# Side-chain replacements in a minibinder against a DUF3024 domain-containing protein

The target is a DUF3024 domain-containing protein.

Target sequence: MAFNDIELANIEKCMEFFLEKRRPAEHLRDELDLQYRIEDDSVVIFEVRLLTWSNTRVEEPVAKIVYNQITGSWSLLWMDKDSNWHHYDEKMLGSFSDAIKLVEDDLQGYFFG

Starting binder sequence: MDFKEVEKSLKTKDYSKDQLILNLSYIFRKLRRNIHSDNPDPEEIKLIIKIIIIIIILYLKKQ

Folding the sequences together gives this model.
């Protein structure tokens, strides 16, 4: 089930504040930028990089924040070397904002490294 | 990702300091993702570390 309009507005506002803090300086954004997309019940944060060795642009997933409609809780996931998503912690989170704070803090280097 | 191709490019193309720093951040991400995975790949880790060293040397030589 997709997010309703109230949930979308809250996610978009939270993401706007997050990106304002985290996006690289404007002159670097052609080579590295930070973006997000909303997919069904999840939000994916990704980098857009120009790989200079191949002169190609790639989307590099960083974090995925998934809403569980059955439990009413959120999961935070990080990307491994084989492009598989792994749970950041086995604990479920109470809000989208809780997940974003963990991504911002990045205490273990899973997201930005 | 083809780390042998990355190494070849670093040896043949001229990169700016900004490009080397961005390349370094990307390659460090690949190292950390390998180390944190349930099944790290030691041969790939060795290639990634070699590339990191090359980037650092190129950065230090750049005026």

All structures and binding changes described here are computed predictions, not laboratory measurements.

## p.Ser9Asp and p.Asp38Glu

Binder Ser9, in helix 1, rests against target Trp53, while loop residue Asp38 grazes target His86. In this variant, the predicted interaction with the target is roughly preserved. Both new residues keep those contacts, although binder Lys13 loses its hydrogen bond to the target Trp53 backbone. The starting design remains the parent, on which the next variant is built.

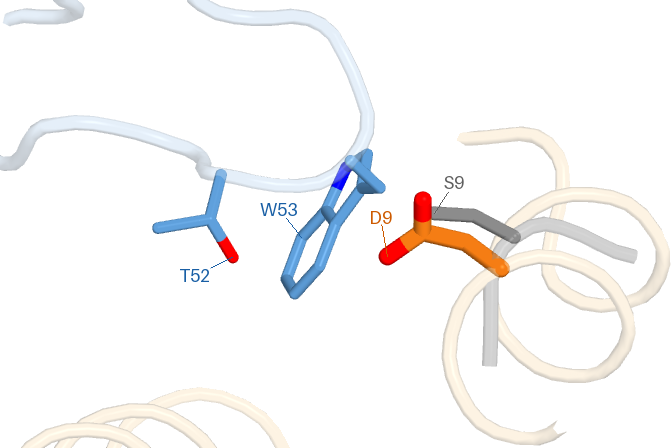
Binder replacement p.Ser9Asp, with the old side chain gray, the new one orange, and target Thr52 and Trp53 blue. The close-ups each come from a single predicted structure, whose polar contacts are dashed; the description keeps to bonds found in a majority of the models.

## p.Leu22Ile and p.Arg29Met

In binder helix 2, Leu22 contacts target Glu31 and Leu32, and its backbone hydrogen-bonds to target Arg49. Binder Arg29 forms a salt bridge with target Glu47 and touches Phe112, but lies near the positive Arg49.

All told, the variant is predicted to bind more strongly, and it becomes the parent. Ile22 adds contact with target Leu28, and Met29 lies against target Glu60. Added packing or relief of charge repulsion may be responsible, but the two cannot be separated.

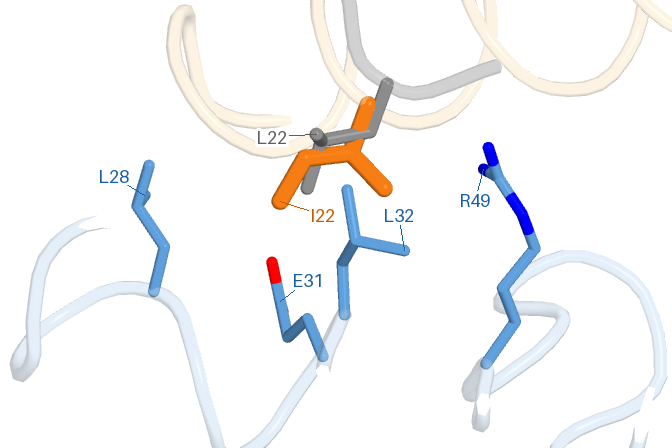
p.Leu22Ile beside target Leu28, Glu31, Leu32 and Arg49.

## p.Asn23Gly

Binder Asn23, in helix 2, hydrogen-bonds to target Thr52 and leans on Trp53. The replacement lowers predicted affinity. Gly23 only brushes Trp53, and binder Ser9 loses contact with that ring, though Ile27 gains it. The missing hydrogen bond and glycine's low helix propensity are plausible causes.

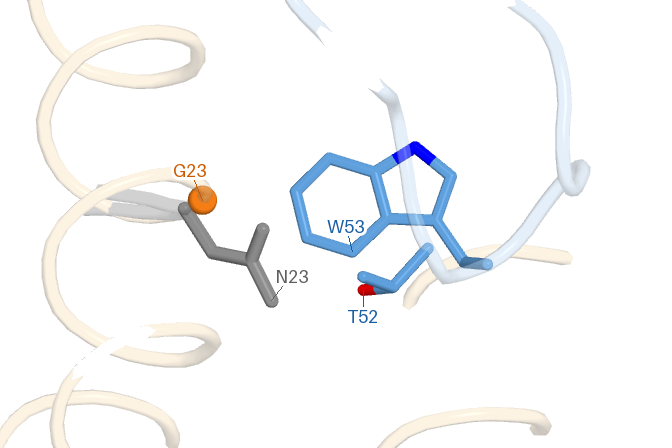
p.Asn23Gly beside target Thr52 and Trp53.

## p.Glu44Ile

Binder Glu44, in helix 3, scarcely reaches target Lys81. Predicted binding is about equal to that of the parent, which is retained. Ile44 makes no consistent target contact, and binder Asn39 loses its backbone hydrogen bond to Lys81. Position 44 appears peripheral.

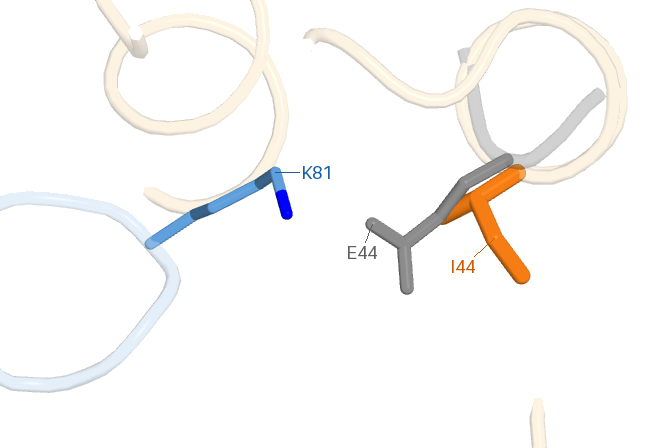
p.Glu44Ile with target Lys81.

## p.Tyr15Trp and p.Asn34Leu

Binder Tyr15, in a loop, lies against target Thr52, and Asn34 in helix 2 meets target Lys81. In short, the prediction is far worse. Neither new side chain can be placed reliably, so contacts cannot explain the loss.

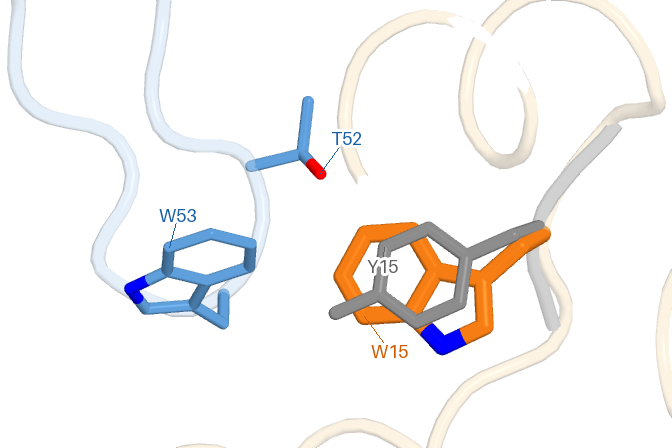
p.Tyr15Trp with target Thr52 and Trp53.

## p.Lys13Gln, p.Tyr15Asn, p.Ile22Gln and p.Asn23Gln

Binder loop residue Lys13 hydrogen-bonds to the target backbone at Thr52 and Trp53, the loop that binder Tyr15 and Asn23 also touch. Binder Ile22 covers target Leu28, Glu31 and Leu32.

With these replacements in place, predicted binding falls sharply. Gln23 keeps its predecessor's contacts and Gln13 still engages Trp53, but Asn15 hardly reaches Thr52. Gln22 loses both leucines and the backbone bond to target Arg49. A polar amide may suit that leucine patch poorly, though its effect is not isolated.

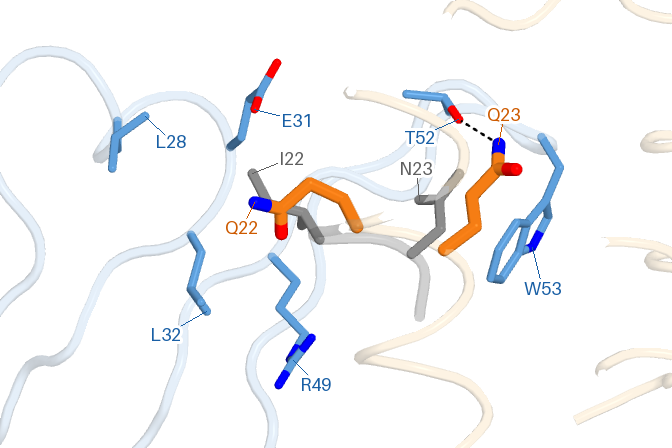
p.Ile22Gln and p.Asn23Gln with target Leu28, Glu31, Leu32, Arg49, Thr52 and Trp53.

## p.Tyr15Asn and p.Phe28Arg

Binder Tyr15 contacts target Thr52, whereas Phe28, in helix 2, has no consistent target partner. In this variant, the modelled interaction is strengthened, and both replacements carry forward.

Asn15 hydrogen-bonds to Thr52, and Arg28 to the backbone of target Phe112 and Gly113, although some hydrogen bonds disappear elsewhere. Arginine's reach and hydrogen-bond donors plausibly suit the exposed oxygens at the end of the target chain, but either replacement could supply the gain.

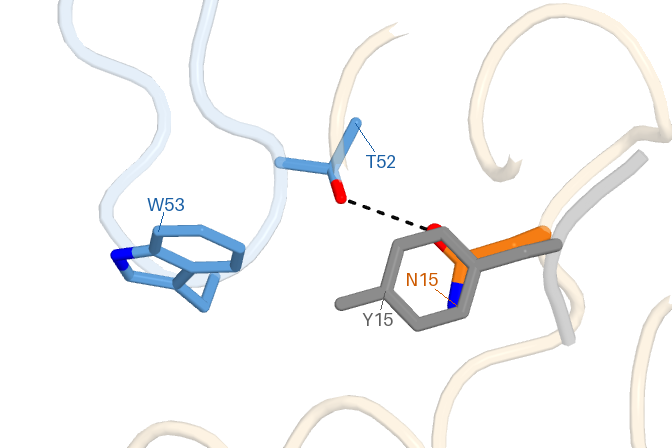
p.Tyr15Asn beside target Thr52 and Trp53.

## p.Ile22Met, p.Ser25Tyr, p.Tyr26Phe and p.Asp41Tyr

In binder helix 2, Ile22 touches target Glu31, Leu32 and Arg49, Ser25 hydrogen-bonds to Arg49, and Tyr26 spans target Arg49, Leu51, Trp53, Val58 and Glu60. Binder loop residue Asp41 grazes target Lys81.

Overall, the variant is expected to bind much more weakly. Met22 and Phe26 still pack against the target and Tyr41 stays marginal, but Tyr25 loses serine's hydrogen bonds. Position 25 may need a small side chain, though the other replacements could contribute.

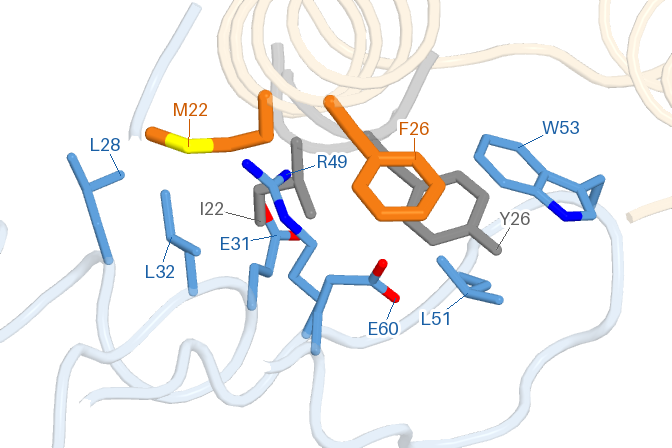
p.Tyr26Phe and p.Ile22Met with target Leu28, Leu32, Arg49, Leu51, Trp53 and Glu60.

## p.Arg33Met and p.Asp41Tyr

Binder Arg33, in helix 2, forms a salt bridge with target Glu60, hydrogen-bonds to the Pro61 backbone and lies along Met79, Asp80 and Lys81. Binder Asp41 only skims Lys81.

These replacements greatly lower predicted affinity. Neither new residue has a reliable modelled position. Loss of arginine's charge and hydrogen bonding is a reasonable suspect, but p.Asp41Tyr, shared with the previous variant, cannot be excluded.

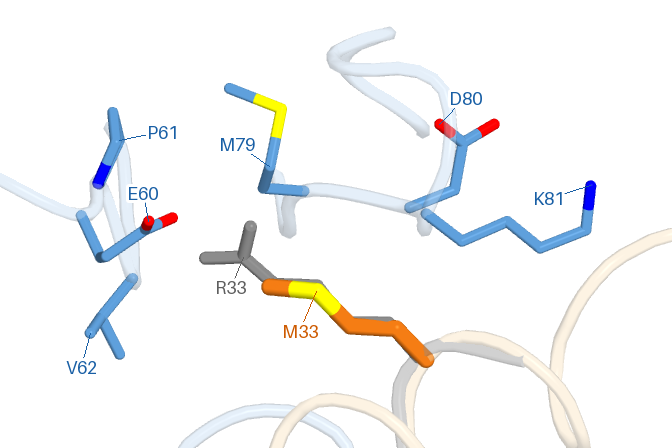
p.Arg33Met with target Glu60, Pro61, Met79, Asp80 and Lys81.

## p.Asn23Lys and p.Arg33Asp

Binder Asn23 engages target Thr52 and Trp53, while Arg33 pairs with target Glu60. Computed binding is far worse than the parent's. The binder shifts, Lys23 finds no steady partner, and Asp33 retains only target Lys81. An acid probably fits poorly near Glu60, although the losses at position 23 may also matter.

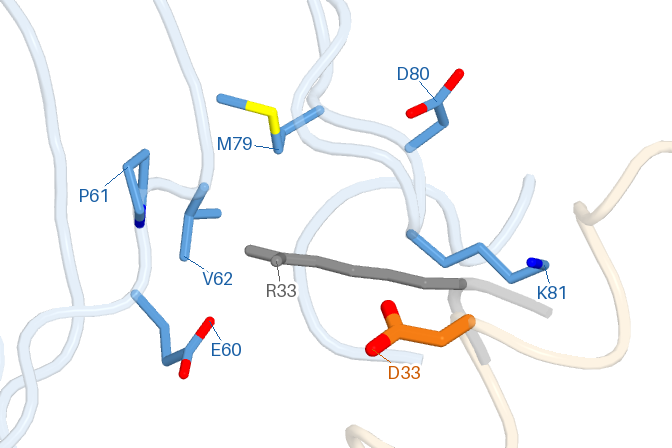
p.Arg33Asp with target Glu60, Pro61, Met79, Asp80 and Lys81.

## p.Ser25Glu, p.Ile27Asp, p.His36Ser and p.Asp41Glu

Binder Ser25 bonds to target Arg49, Ile27 touches target Trp53, and Asp41 grazes target Lys81. Binder His36, ending helix 2, sits against target Trp78, Gly109 and Tyr110 and hydrogen-bonds to the Gln108 backbone.

Put briefly, the predicted result is much worse. Glu25 now meets target Leu32, Ser36 meets Lys81, and Asp27 and Glu41 lack steady partners. The binder moves, and its Met1, Val6 and Ser9 leave Trp53. Losing several attachment points together probably explains the decline.

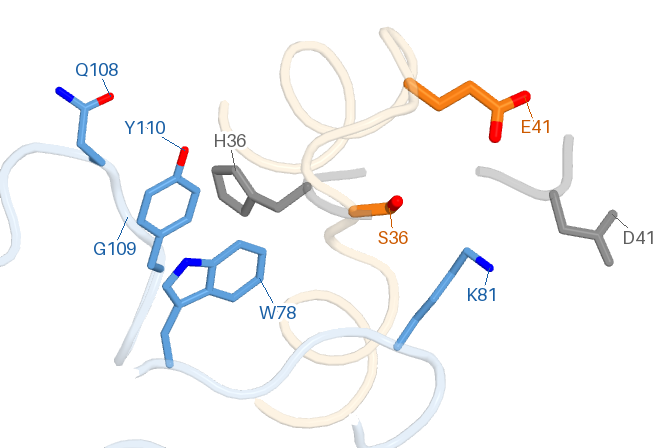
p.His36Ser and p.Asp41Glu with target Trp78, Lys81, Gln108, Gly109 and Tyr110.

## p.Ile22Thr and p.Met29Lys

Binder Ile22 contacts target Glu31, Leu32 and Arg49, and Met29 rests on target Glu60. With this pair in place, predicted binding falls.

Thr22 packs only against Leu32, though its backbone bonds to Arg49. Lys29 forms salt bridges with target Glu47 and Glu60 but returns a positive charge near Arg49. Binder Asn15 and Asn23 lose their hydrogen bonds to target Thr52. Repulsion and lost contacts may outweigh the new salt bridges.

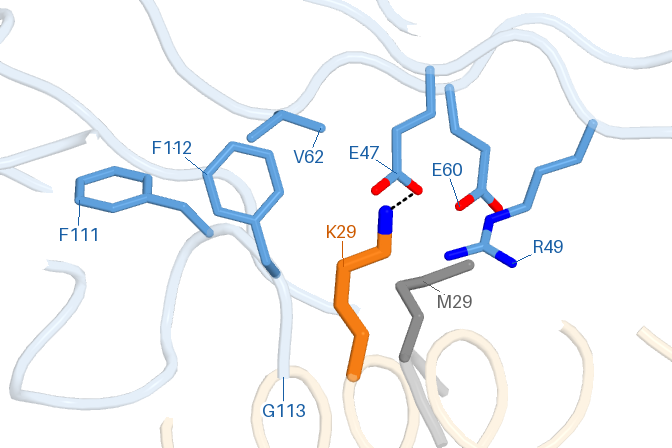
p.Met29Lys with target Glu47, Arg49, Glu60 and Phe112.

## p.Ser9Ile, p.Ser25Trp, p.Asn34Glu and p.Asn39Tyr

Binder Ser9, Ser25 and Asn34 contact target Trp53, Arg49 and Lys81, respectively, while loop residue Asn39 brushes target Lys81 and Asp82. In this variant, the predicted interaction is greatly weakened.

Glu34 gains a salt bridge and Tyr39 a backbone hydrogen bond with Lys81. However, Ile9 leaves Trp53, and Trp25 trades the Arg49 bonds for packing against target Pro24, Leu32 and Glu47. Bulk at position 25 is again a possible cause, though never tested alone.

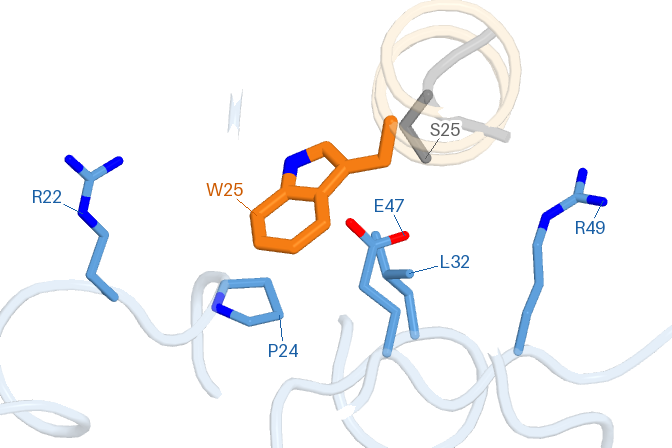
p.Ser25Trp with target Arg22, Pro24, Leu32, Glu47 and Arg49.

## p.Arg32Gly

Binder Arg32, in helix 2, lies along target Phe111, Phe112 and Gly113, hydrogen-bonding to the backbone of both phenylalanines. On balance, the variant is predicted to bind more strongly, and it becomes the parent.

Gly32 merely grazes target Gly109. Binder Gln19 regains a hydrogen bond to target Glu31, and Ile22 recovers target Leu28 and its backbone bond to Arg49, while other packing is lost. The local contacts do not explain the gain; perhaps removing a long side chain lets the helix settle differently.

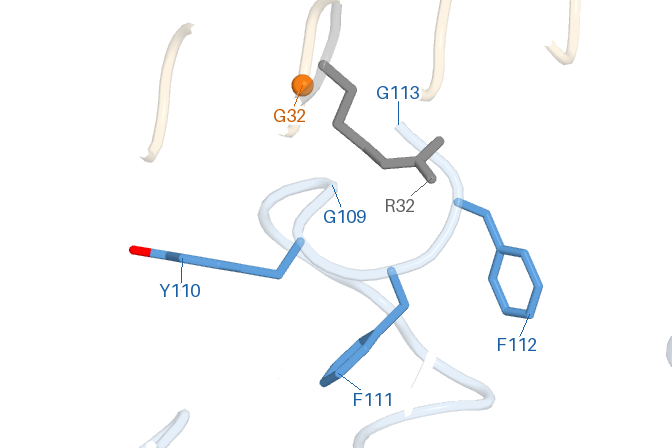
p.Arg32Gly with target residues Gly109 through Gly113.

## p.Asn23Tyr and p.His36Glu

Binder Asn23 engages target Thr52 and Trp53, and His36 contacts target Trp78, Tyr110 and the Gln108 backbone. These replacements sharply lower expected affinity. Both new residues have uncertain positions, leaving the cause unresolved, although every earlier variant that alters either site also fares worse.

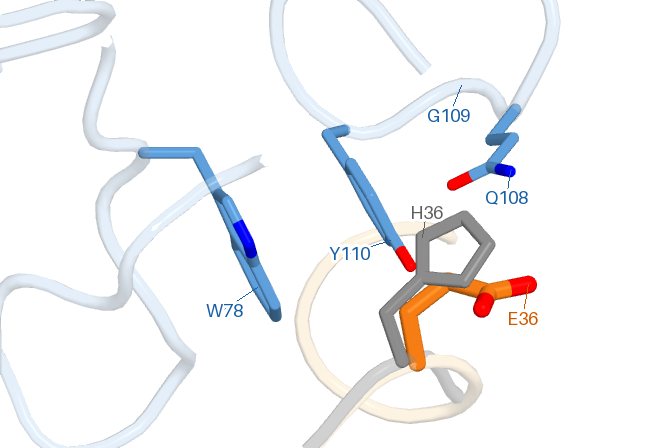
p.His36Glu with target Trp78, Gln108, Gly109 and Tyr110.

## p.Glu5Pro, p.Val6Trp, p.Asn15Leu and p.Asn39Glu

In binder helix 1, Glu5 has no steady partner and Val6 touches target Trp53. In the binder's loops, Asn15 now only skims target Thr52, and the Asn39 backbone hydrogen-bonds to target Lys81.

Predicted binding is better than the parent's, and all four replacements are kept. Pro5 and Trp6 both meet Trp53, Leu15 rests on Thr52, and Glu39 preserves the backbone bond. More nonpolar cover around the target's Trp53 loop is a plausible reason, but no single replacement can be credited.

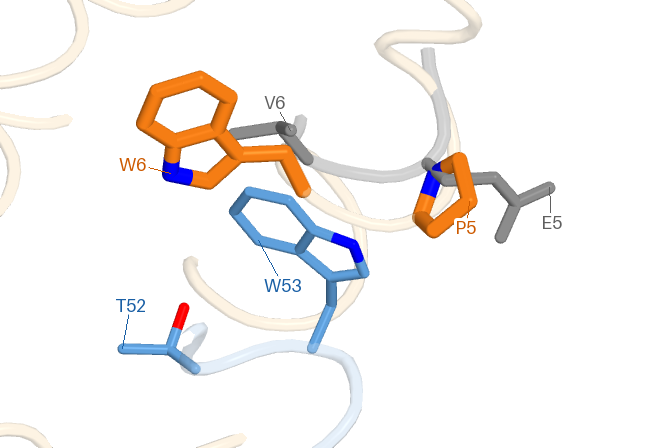
p.Val6Trp and p.Glu5Pro beside target Thr52 and Trp53.

## The resulting design and the target's preferences

The overall best design carries p.Glu5Pro, p.Val6Trp, p.Tyr15Leu, p.Leu22Ile, p.Phe28Arg, p.Arg29Met, p.Arg32Gly and p.Asn39Glu. Its interface is confidently modelled, and its predicted binding is far better than the starting design's.

Final binder sequence: MDFKPWEKSLKTKDLSKDQLIINLSYIRMKLGRNIHSDEPDPEEIKLIIKIIIIIIILYLKKQ

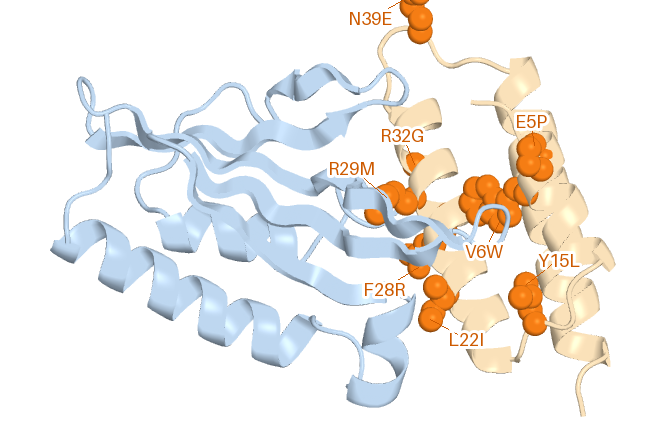
The final complex, with the target pale blue, the binder pale orange and side chains that differ from the start as orange spheres.

The predictions favor an interface carried by binder helix 2. It places nonpolar Ile22 against target Leu28 and Leu32, small polar Ser25 at target Arg49, and aromatic Tyr26 across target Leu51 and Trp53. Farther along, Arg28 donates a hydrogen bond to the target's chain end, uncharged Met29 meets target Glu47, positive Lys30 and Arg33 pair with target Glu60, and the His36 ring meets target Trp78 and Tyr110. The predictions also favor nonpolar residues at binder positions 5, 6 and 15, around target Thr52 and Trp53.

Most of these preferences are inferred from combined replacements or retained contacts. Only asparagine over glycine at binder position 23 and glycine over arginine at 32 are isolated. With that caution, the predictions argue against polar residues at 22, bulky or acidic ones at 25, positive charge at 29, and giving up Asn23, Arg33 or His36.